# An antibody Fv against a Bacillota cupin

The target is a cupin from a Bacillota bacterium: MKKFPEFIRNEKNRVPDAPEGMEGFVFDGADGSQVVLWENSSGGSVGLHSHDYWEYCYVLDGVYEGIVDGKPVTLGPGDECVIPPGVPHEGKHSANYRALDIFGGQRVKR

The starting Fv, with each chain numbered sequentially: VH: EVKLLESGPGLVQPSQTLSLTCTVSGFSVTEFPVSWVRQPPGKGLEWIAAIYVTGDKDYNSALKSRLSINRDTSKSQVFLKMNSLQTEDTAIYFCTRRGGSYYLAYWGPGTMVTVSS VL: DIQMTQSPPSLSASLGDKVTITCQASQDIGIFLAWYQQKPGKAPRQLIRYSDELILGTPSRFSGSGSGRDFSFSISNVASEDIASYYCLQEGPPKTFGAGTKLEIK

Predicted complex (target, then binder):
Amino acid sequence: MKKFPEFIRNEKNRVPDAPEGMEGFVFDGADGSQVVLWENSSGGSVGLHSHDYWEYCYVLDGVYEGIVDGKPVTLGPGDECVIPPGVPHEGKHSANYRALDIFGGQRVKR
Amino acid sequence: EVKLLESGPGLVQPSQTLSLTCTVSGFSVTEFPVSWVRQPPGKGLEWIAAIYVTGDKDYNSALKSRLSINRDTSKSQVFLKMNSLQTEDTAIYFCTRRGGSYYLAYWGPGTMVTVSS
Amino acid sequence: DIQMTQSPPSLSASLGDKVTITCQASQDIGIFLAWYQQKPGKAPRQLIRYSDELILGTPSRFSGSGSGRDFSFSISNVASEDIASYYCLQEGPPKTFGAGTKLEIK
Repeated sequence: MKKFPEFIRNEKNRVPDAPEGMEGFVFDGADGSQVVLWENSSGGSVGLHSHDYWEYCYVLDGVYEGIVDGKPVTLGPGDECVIPPGVPHEGKHSANYRALDIFGGQRVKR
Repeated sequence: EVKLLESGPGLVQPSQTLSLTCTVSGFSVTEFPVSWVRQPPGKGLEWIAAIYVTGDKDYNSALKSRLSINRDTSKSQVFLKMNSLQTEDTAIYFCTRRGGSYYLAYWGPGTMVTVSS
Repeated sequence: DIQMTQSPPSLSASLGDKVTITCQASQDIGIFLAWYQQKPGKAPRQLIRYSDELILGTPSRFSGSGSGRDFSFSISNVASEDIASYYCLQEGPPKTFGAGTKLEIK
């Protein structure tokens, strides 16, 4: 499995209590945004949820299969997805999955 | 708890316009997509239309020219309008909320619409 | 619209049997297929999502499998309460049901 460079994999930035099958590293923006870089060696899922800020997802490795606003979305390497505030979404990621998520708010609380 | 309830005219004549209402509780009509599904007597299920959180709409292609779906948040209602009714539009009409999680999909009990002279 | 070919249109089984229903999509739909049960006079009830994931409360004797275009649904150890019609639903817009399979118990 490909991993992010060591300076990204800083233990101080590790997402606490990450969902099963997910490992992440979070970086806070000055504007209250967050970037999370995900590394998942095994497949897993994230249940149906929504939030009051925008989400941008970009897949680096593996496959994401989800439902955004009731519509199927399949993302492979190089694909992106934008999720507006209030829009329900859920999905599954493959094994050997790496992705970047940018949130217009505080997704990870520290 | 999530509930959906259909209401409609029961009996209508050919060429008239059908107006159906789905009244919901336990969620806002802008929080989840809501769909309409129909079932002619003794036949299978047919998906008809959906209105999404963003306000986007989808329709069954064979029926699209006769359909309109809308919602009213203040009344907690989703509406289906079908023009130019024919006898083959006779069916039980259900509204349903998409179940994209591990929870069961939520369906109303359905309302019977009979198209007959 | 994506066409779903469901077979067989009807099944007759004995209690305790294993039965299998298939759906074939007219194009690749990935894993985005659901299975529904409808008992006479009732609204449909979803049993399976994402081709093979049981909805909470679905008995473990129900199962699903497949991806792409070919999907299967099975009931092991068929019970009298399983008398119903079963439908696949592809989740893409616009959504499309299979024609259904009526299950009867001898």

All structures and binding effects described here are predicted rather than measured.

## CDR-L3 and the heavy-chain loops

The first variant is heavy-chain V34I + light-chain K95M. Val34 has no steady target contact, while Lys95 hydrogen-bonds to the backbone of target Gly70. Carrying both, the modeled complex appears more stable than the starting one, and this becomes the template. Ile34 stays clear of the target, Met95 only grazes Gly70, and heavy-chain Phe32 leaves target Leu48, so the contacts do not explain the gain.

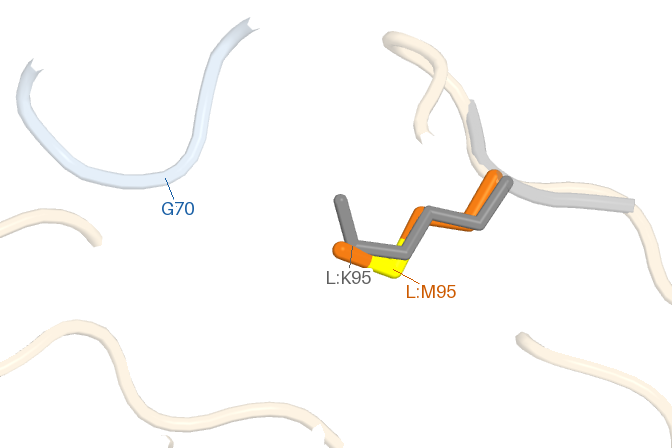
Light-chain K95M beside target Gly70, with the old side chain gray, the new one orange and target residues blue. Here and below, any dashes link polar atoms that lie close in one sampled model; the text goes by what most predictions agree on, which may be fewer bonds.

Heavy-chain Y52F + Y102P alters two tyrosines, the first lying against target Asp69 and Lys71, the second against target Ile67. The change seems to do nothing to predicted binding, and the template stays. Phe52 keeps the packing and Pro102 loses it, suggesting that neither the Tyr52 hydroxyl nor the Tyr102 ring is essential.

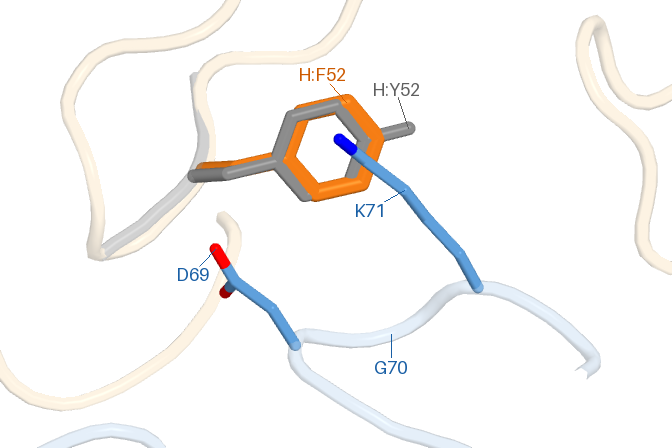
Heavy-chain Y52F with target Asp69, Gly70 and Lys71.

In heavy-chain T54S + G99P, Thr54 starts with backbone and side-chain hydrogen bonds to target Asp69, and Gly99 brushes target Leu48. When the pair is modeled, the complex is essentially unaffected, so neither is kept. Ser54 preserves both bonds, and Pro99 adds no real contact.

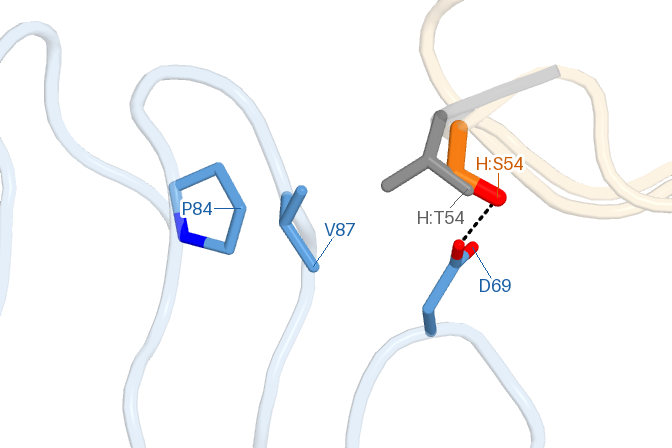
Heavy-chain T54S with target Asp69, Pro84 and Val87.

Light-chain E91L replaces a glutamate resting on target Pro72. Predicted affinity is higher than the template's, and the replacement is carried forward. Leu91 reaches both Pro72 and target Ile67, a nonpolar patch that probably suits leucine better than a carboxylate. Heavy-chain Arg98 and Tyr103 also gain packing on the target, though heavy-chain Pro33 loses some.

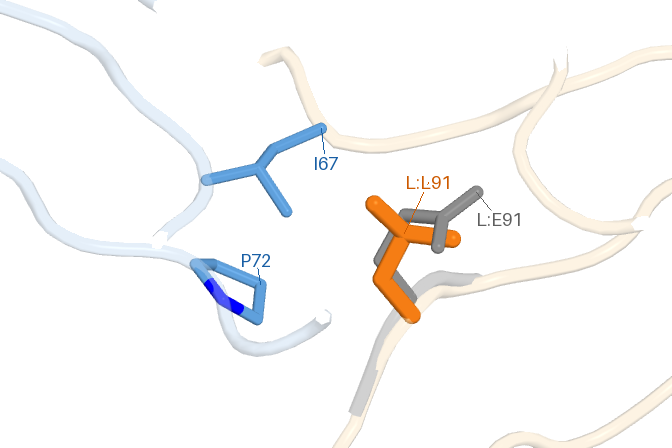
Light-chain E91L with target Ile67 and Pro72.

## CDR-H3 and neighboring loops

Next comes heavy-chain R98G + G99E + Y103A with light-chain S51A. Arg98 touches target Leu48 and forms a salt bridge with target Glu90, Gly99 skims Leu48, Tyr103 meets target Ile67, and Ser51 has no steady contact. Carrying these, the modeled complex appears more stable, and the variant becomes the template. The Arg98 and Tyr103 contacts vanish, but Glu99 packs on Leu48 and heavy-chain Ser101 gains backbone and side-chain hydrogen bonds to Glu90. Shedding bulk may let the loop settle, although no single replacement can be credited.

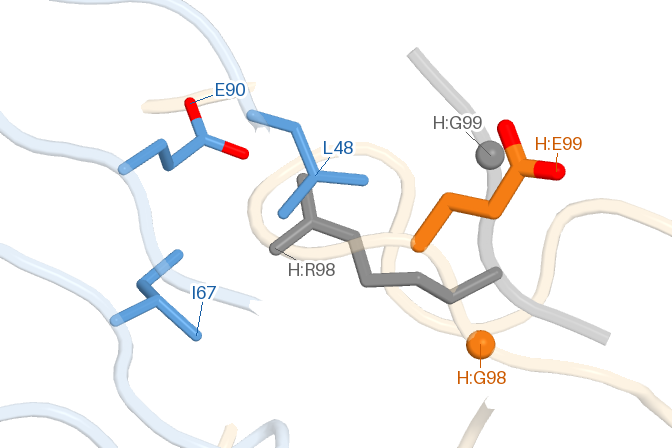
Heavy-chain R98G + G99E with target Leu48, Ile67 and Glu90.

Heavy-chain V53L + D56A alters a valine nestled against target Asp69, Val87 and Pro88, and an aspartate paired with target Lys71. The change seems to hurt predicted binding and is dropped. Leu53 keeps the backbone bond to Asp69 but shifts its packing toward target Gly86. Ala56 cannot form the salt bridge, a plausible cost.

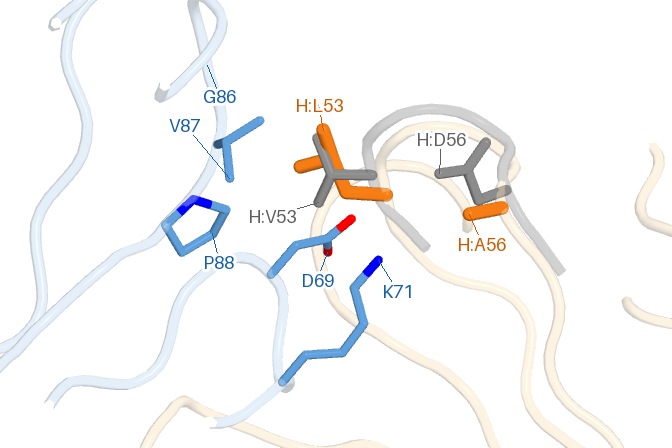
Heavy-chain V53L + D56A with target Asp69, Lys71, Gly86, Val87 and Pro88.

Heavy-chain A105G + light-chain G30K involves two residues without steady target contacts. In the model, the complex is about as stable as before, and the template stands. Lys30 reaches target Thr74, but this peripheral contact apparently adds little.

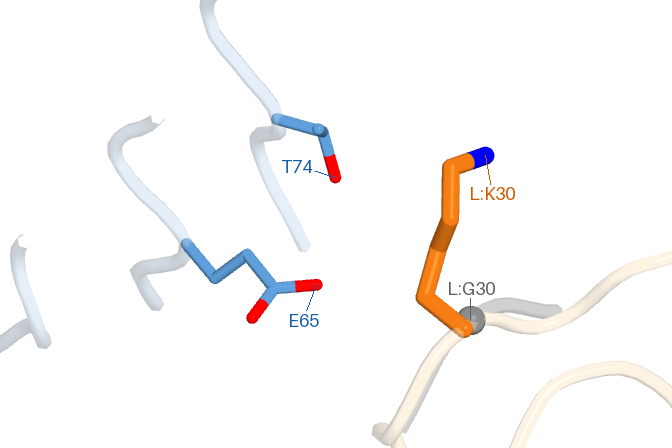
Light-chain G30K with target Glu65 and Thr74.

Heavy-chain Y52D + D56S + S101P is combined with light-chain Y50F. Tyr52 and Asp56 engage target Lys71, Ser101 and Tyr50 hydrogen-bond to target Glu90, and Tyr50 also lies on target Ile67 and Lys92. Predicted affinity is far lower than the template's, and the variant is discarded. No reliable binding arrangement emerges. Proline and phenylalanine lack the donors that held Glu90, which may matter alongside the changes near Lys71.

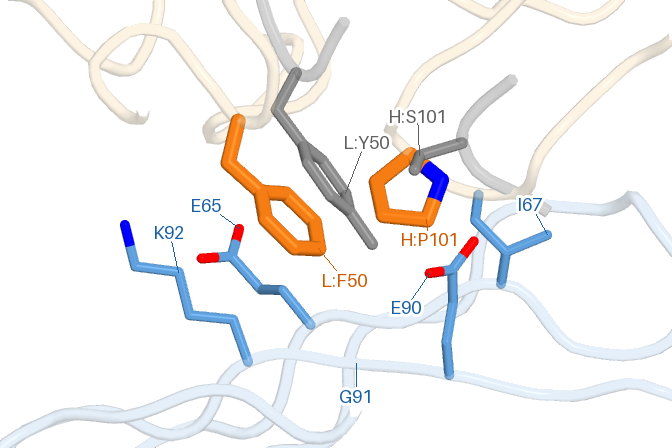
Light-chain Y50F and heavy-chain S101P with target Ile67, Glu90 and Lys92.

## The light-chain face and CDR-H2

Heavy-chain P33H accompanies light-chain I31Q + G92S + P93V. Pro33 grazes target Asp69 and Gly70, Ile31 packs on target Glu65, Gly92 brushes target Pro72, and Pro93 rests on target Lys71. Carrying these, the modeled complex appears far less stable, so the template stays. Gln31 and Val93 give up packing, and Lys71 switches from heavy-chain Asp56 to Asp58. Replacing the Gly-Pro pair may reshape CDR-L3.

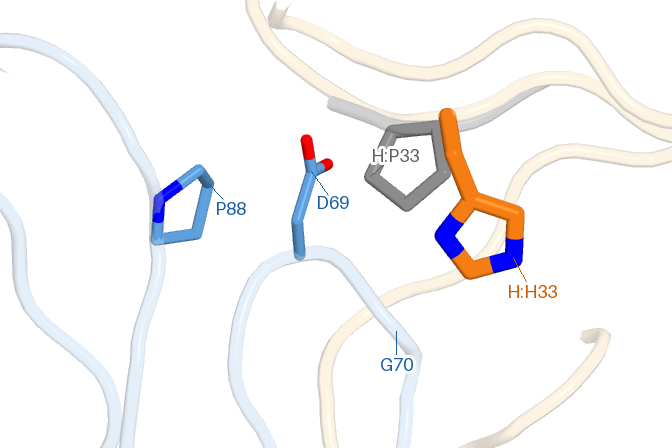
Heavy-chain P33H with target Asp69, Gly70 and Pro88.

Light-chain I31M isolates the residue over target Glu65. The change seems to do nothing to predicted affinity and is not kept. Met31 retains that packing and also reaches target Lys92, so the position appears to tolerate a longer nonpolar side chain.

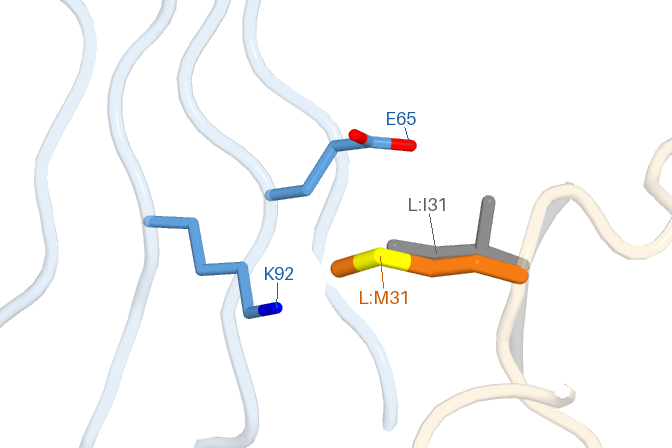
Light-chain I31M with target Glu65 and Lys92.

Heavy-chain V53N + D58W + G100M is joined by light-chain L91Y. Val53 packs on target Asp69, Val87 and Pro88, and Leu91 on target Ile67 and Pro72. Asp58 lightly touches target Lys71, as Gly100 does target Leu48, Ile67 and Glu90. When modeled, the complex is strongly destabilized, and the variant is dropped. Its placement is too uncertain to read contacts, but added bulk and a polar residue at position 53 are plausible causes.

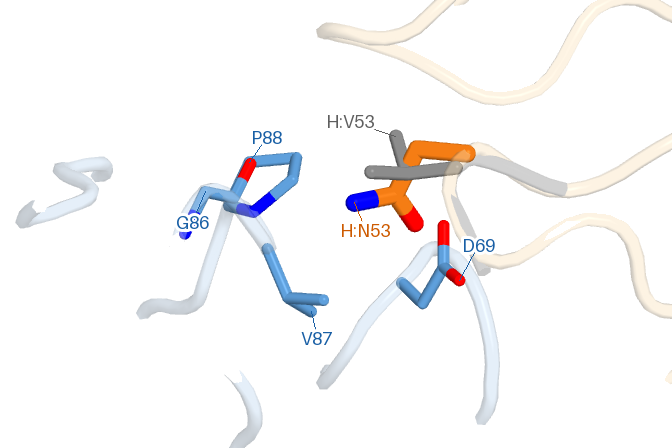
Heavy-chain V53N, laid onto the template's pose, with target Asp69, Gly86, Val87 and Pro88.

Light-chain Y50D removes the tyrosine that spans target Ile67 and Lys92 and bonds to target Glu90. Predicted affinity is lower, and the template stands. Asp50 forms a salt bridge with Lys92, which apparently cannot repay the lost ring packing and hydrogen bond.

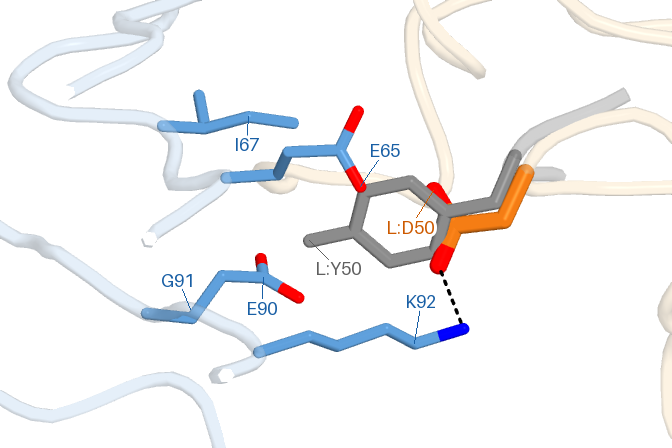
Light-chain Y50D with target Ile67, Glu90 and Lys92.

Light-chain Y50Q + G92V replaces that same tyrosine and the glycine beside target Pro72. Carrying both, the modeled complex appears far less stable, and neither is kept. Gln50 bonds to and packs on target Lys92 but misses Ile67 and Glu90. Val92 now presses on Pro72, though its loop may need a backbone shape that favors glycine.

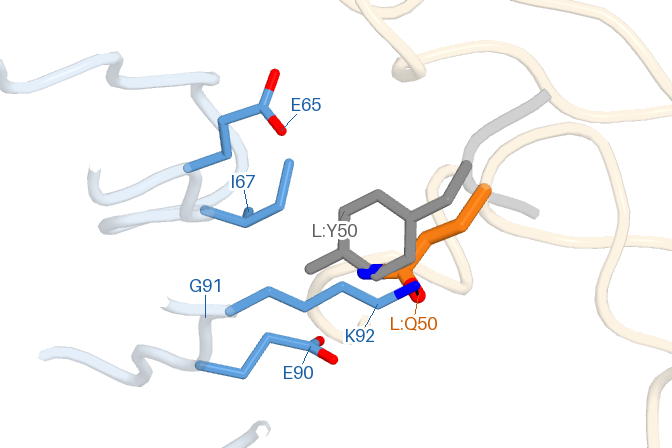
Light-chain Y50Q with target Ile67, Glu90 and Lys92.

## Around target Glu65 and Glu90

Heavy-chain T54H + S101W is paired with light-chain I31H + G92D. Thr54 bonds to target Asp69 and Ser101 to target Glu90, while Ile31 touches target Glu65 and Gly92 skims target Pro72. The change seems to hurt predicted binding and is dropped. The backbone bonds survive, Trp101 packs broadly, and His31 bonds to Glu65. However, light-chain Tyr50 trades target Ile67 and Glu90 for Glu65, perhaps displaced by the tryptophan.

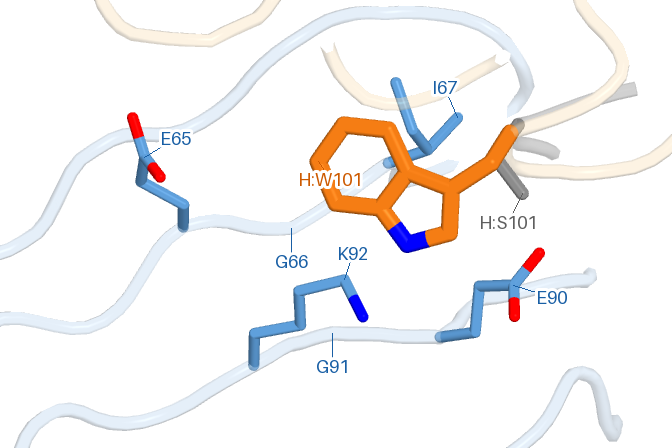
Heavy-chain S101W with target Glu65, Gly66, Ile67, Glu90 and Lys92.

Heavy-chain E31V + E99N comes with light-chain F32Y + G92I. Glu31 grazes target Gly86 and Pro88, Glu99 packs on target Leu48, Phe32 covers target Glu65 through Ile67 and Pro72, and Gly92 brushes Pro72. When modeled, the complex is strongly destabilized, so the template stays. Tyr32 gains bonds to the backbone of target Gly66 and Val73 but leaves Glu65, and Asn99 loosens from Leu48. Ile92 takes over Pro72 from light-chain Leu91, possibly undoing a useful contact.

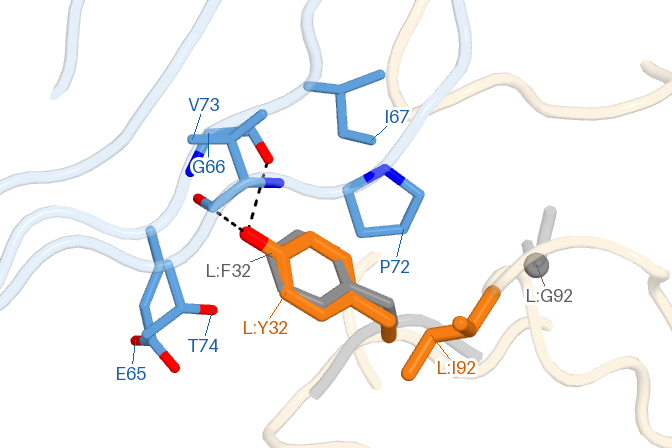
Light-chain F32Y + G92I with target Gly66, Ile67, Pro72 and Val73.

In heavy-chain Y52F + E99H + S101D with light-chain Y50E, Tyr52 starts against target Asp69 and Lys71, Glu99 against target Leu48, and Ser101 and Tyr50 bonded to target Glu90. Predicted affinity is far lower, and the variant is discarded. Phe52 holds its contacts and His99 extends its own, but Asp101 disengages. Glu50 pairs with target Lys92 while sitting close to Glu90, so repulsion probably compounds the lost bonds.

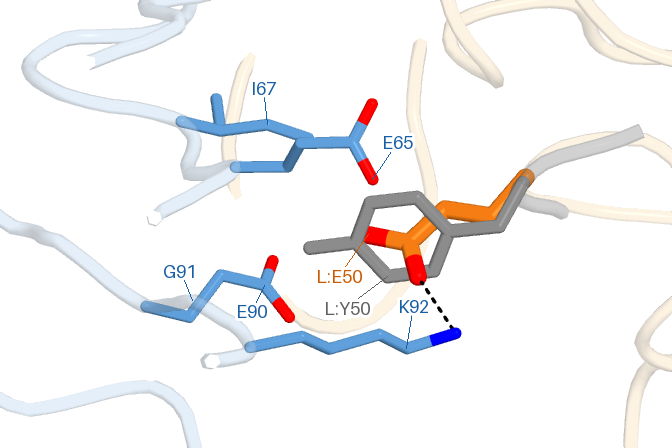
Light-chain Y50E with target Ile67, Glu90 and Lys92.

Heavy-chain D56N + S101T alters the partners of target Lys71 and Glu90, respectively. Carrying both, the modeled complex appears less stable, and the template stays. Asn56 loses the salt bridge, Thr101 keeps only its backbone hydrogen bond, and light-chain Tyr50 lets go of target Ile67 and Glu90. Even conservative replacements seem to disturb these polar contacts.

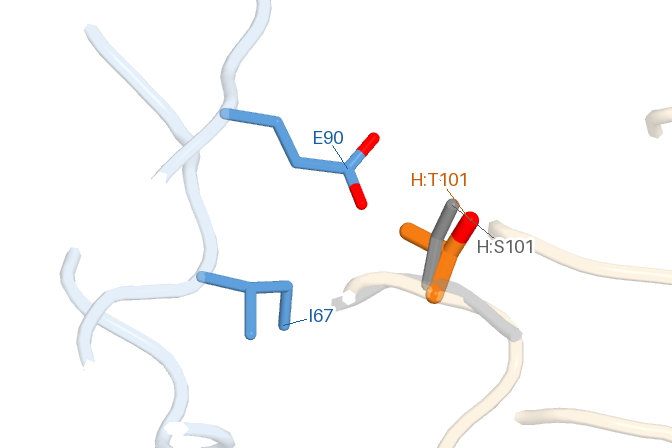
Heavy-chain S101T with target Ile67 and Glu90.

## What the target wants

The best design carries heavy-chain V34I + R98G + G99E + Y103A and light-chain S51A + E91L + K95M. It is predicted to bind far better than the start, with a confidently modeled interface.

Its sequence is: VH: EVKLLESGPGLVQPSQTLSLTCTVSGFSVTEFPISWVRQPPGKGLEWIAAIYVTGDKDYNSALKSRLSINRDTSKSQVFLKMNSLQTEDTAIYFCTRGEGSYALAYWGPGTMVTVSS VL: DIQMTQSPPSLSASLGDKVTITCQASQDIGIFLAWYQQKPGKAPRQLIRYADELILGTPSRFSGSGSGRDFSFSISNVASEDIASYYCLQLGPPMTFGAGTKLEIK

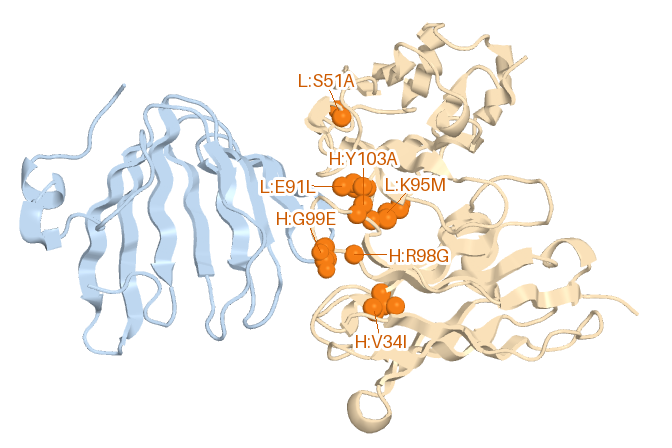
The final complex, with the target pale blue, the binder pale orange and side chains that differ from the start as orange spheres.

The predictions favor nonpolar cover for target Ile67 and Pro72, supplied by light-chain Phe32 and Leu91. Target Glu90 suits hydrogen-bond donors, namely a small heavy-chain Ser101 and light-chain Tyr50, whose ring also packs. Charges are matched by light-chain Arg49 at Glu90, light-chain Glu53 at target Lys92, and heavy-chain Asp56 at target Lys71.

Around target Asp69, the models favor an aromatic ring at heavy-chain position 52, valine at 53 and a small hydroxyl residue at 54, with backbone bonds from the last two. Heavy-chain Glu99 covers target Leu48, and isoleucine or methionine at light-chain position 31 covers target Glu65.

The predictions argue against trading light-chain Tyr50 for an acid, or crowding Glu90 with bulk or negative charge. Every variant replacing heavy-chain Asp56, heavy-chain Ser101 or light-chain Gly92 fares worse, though always alongside other replacements. Extra contacts bring no predicted benefit where they displace this core.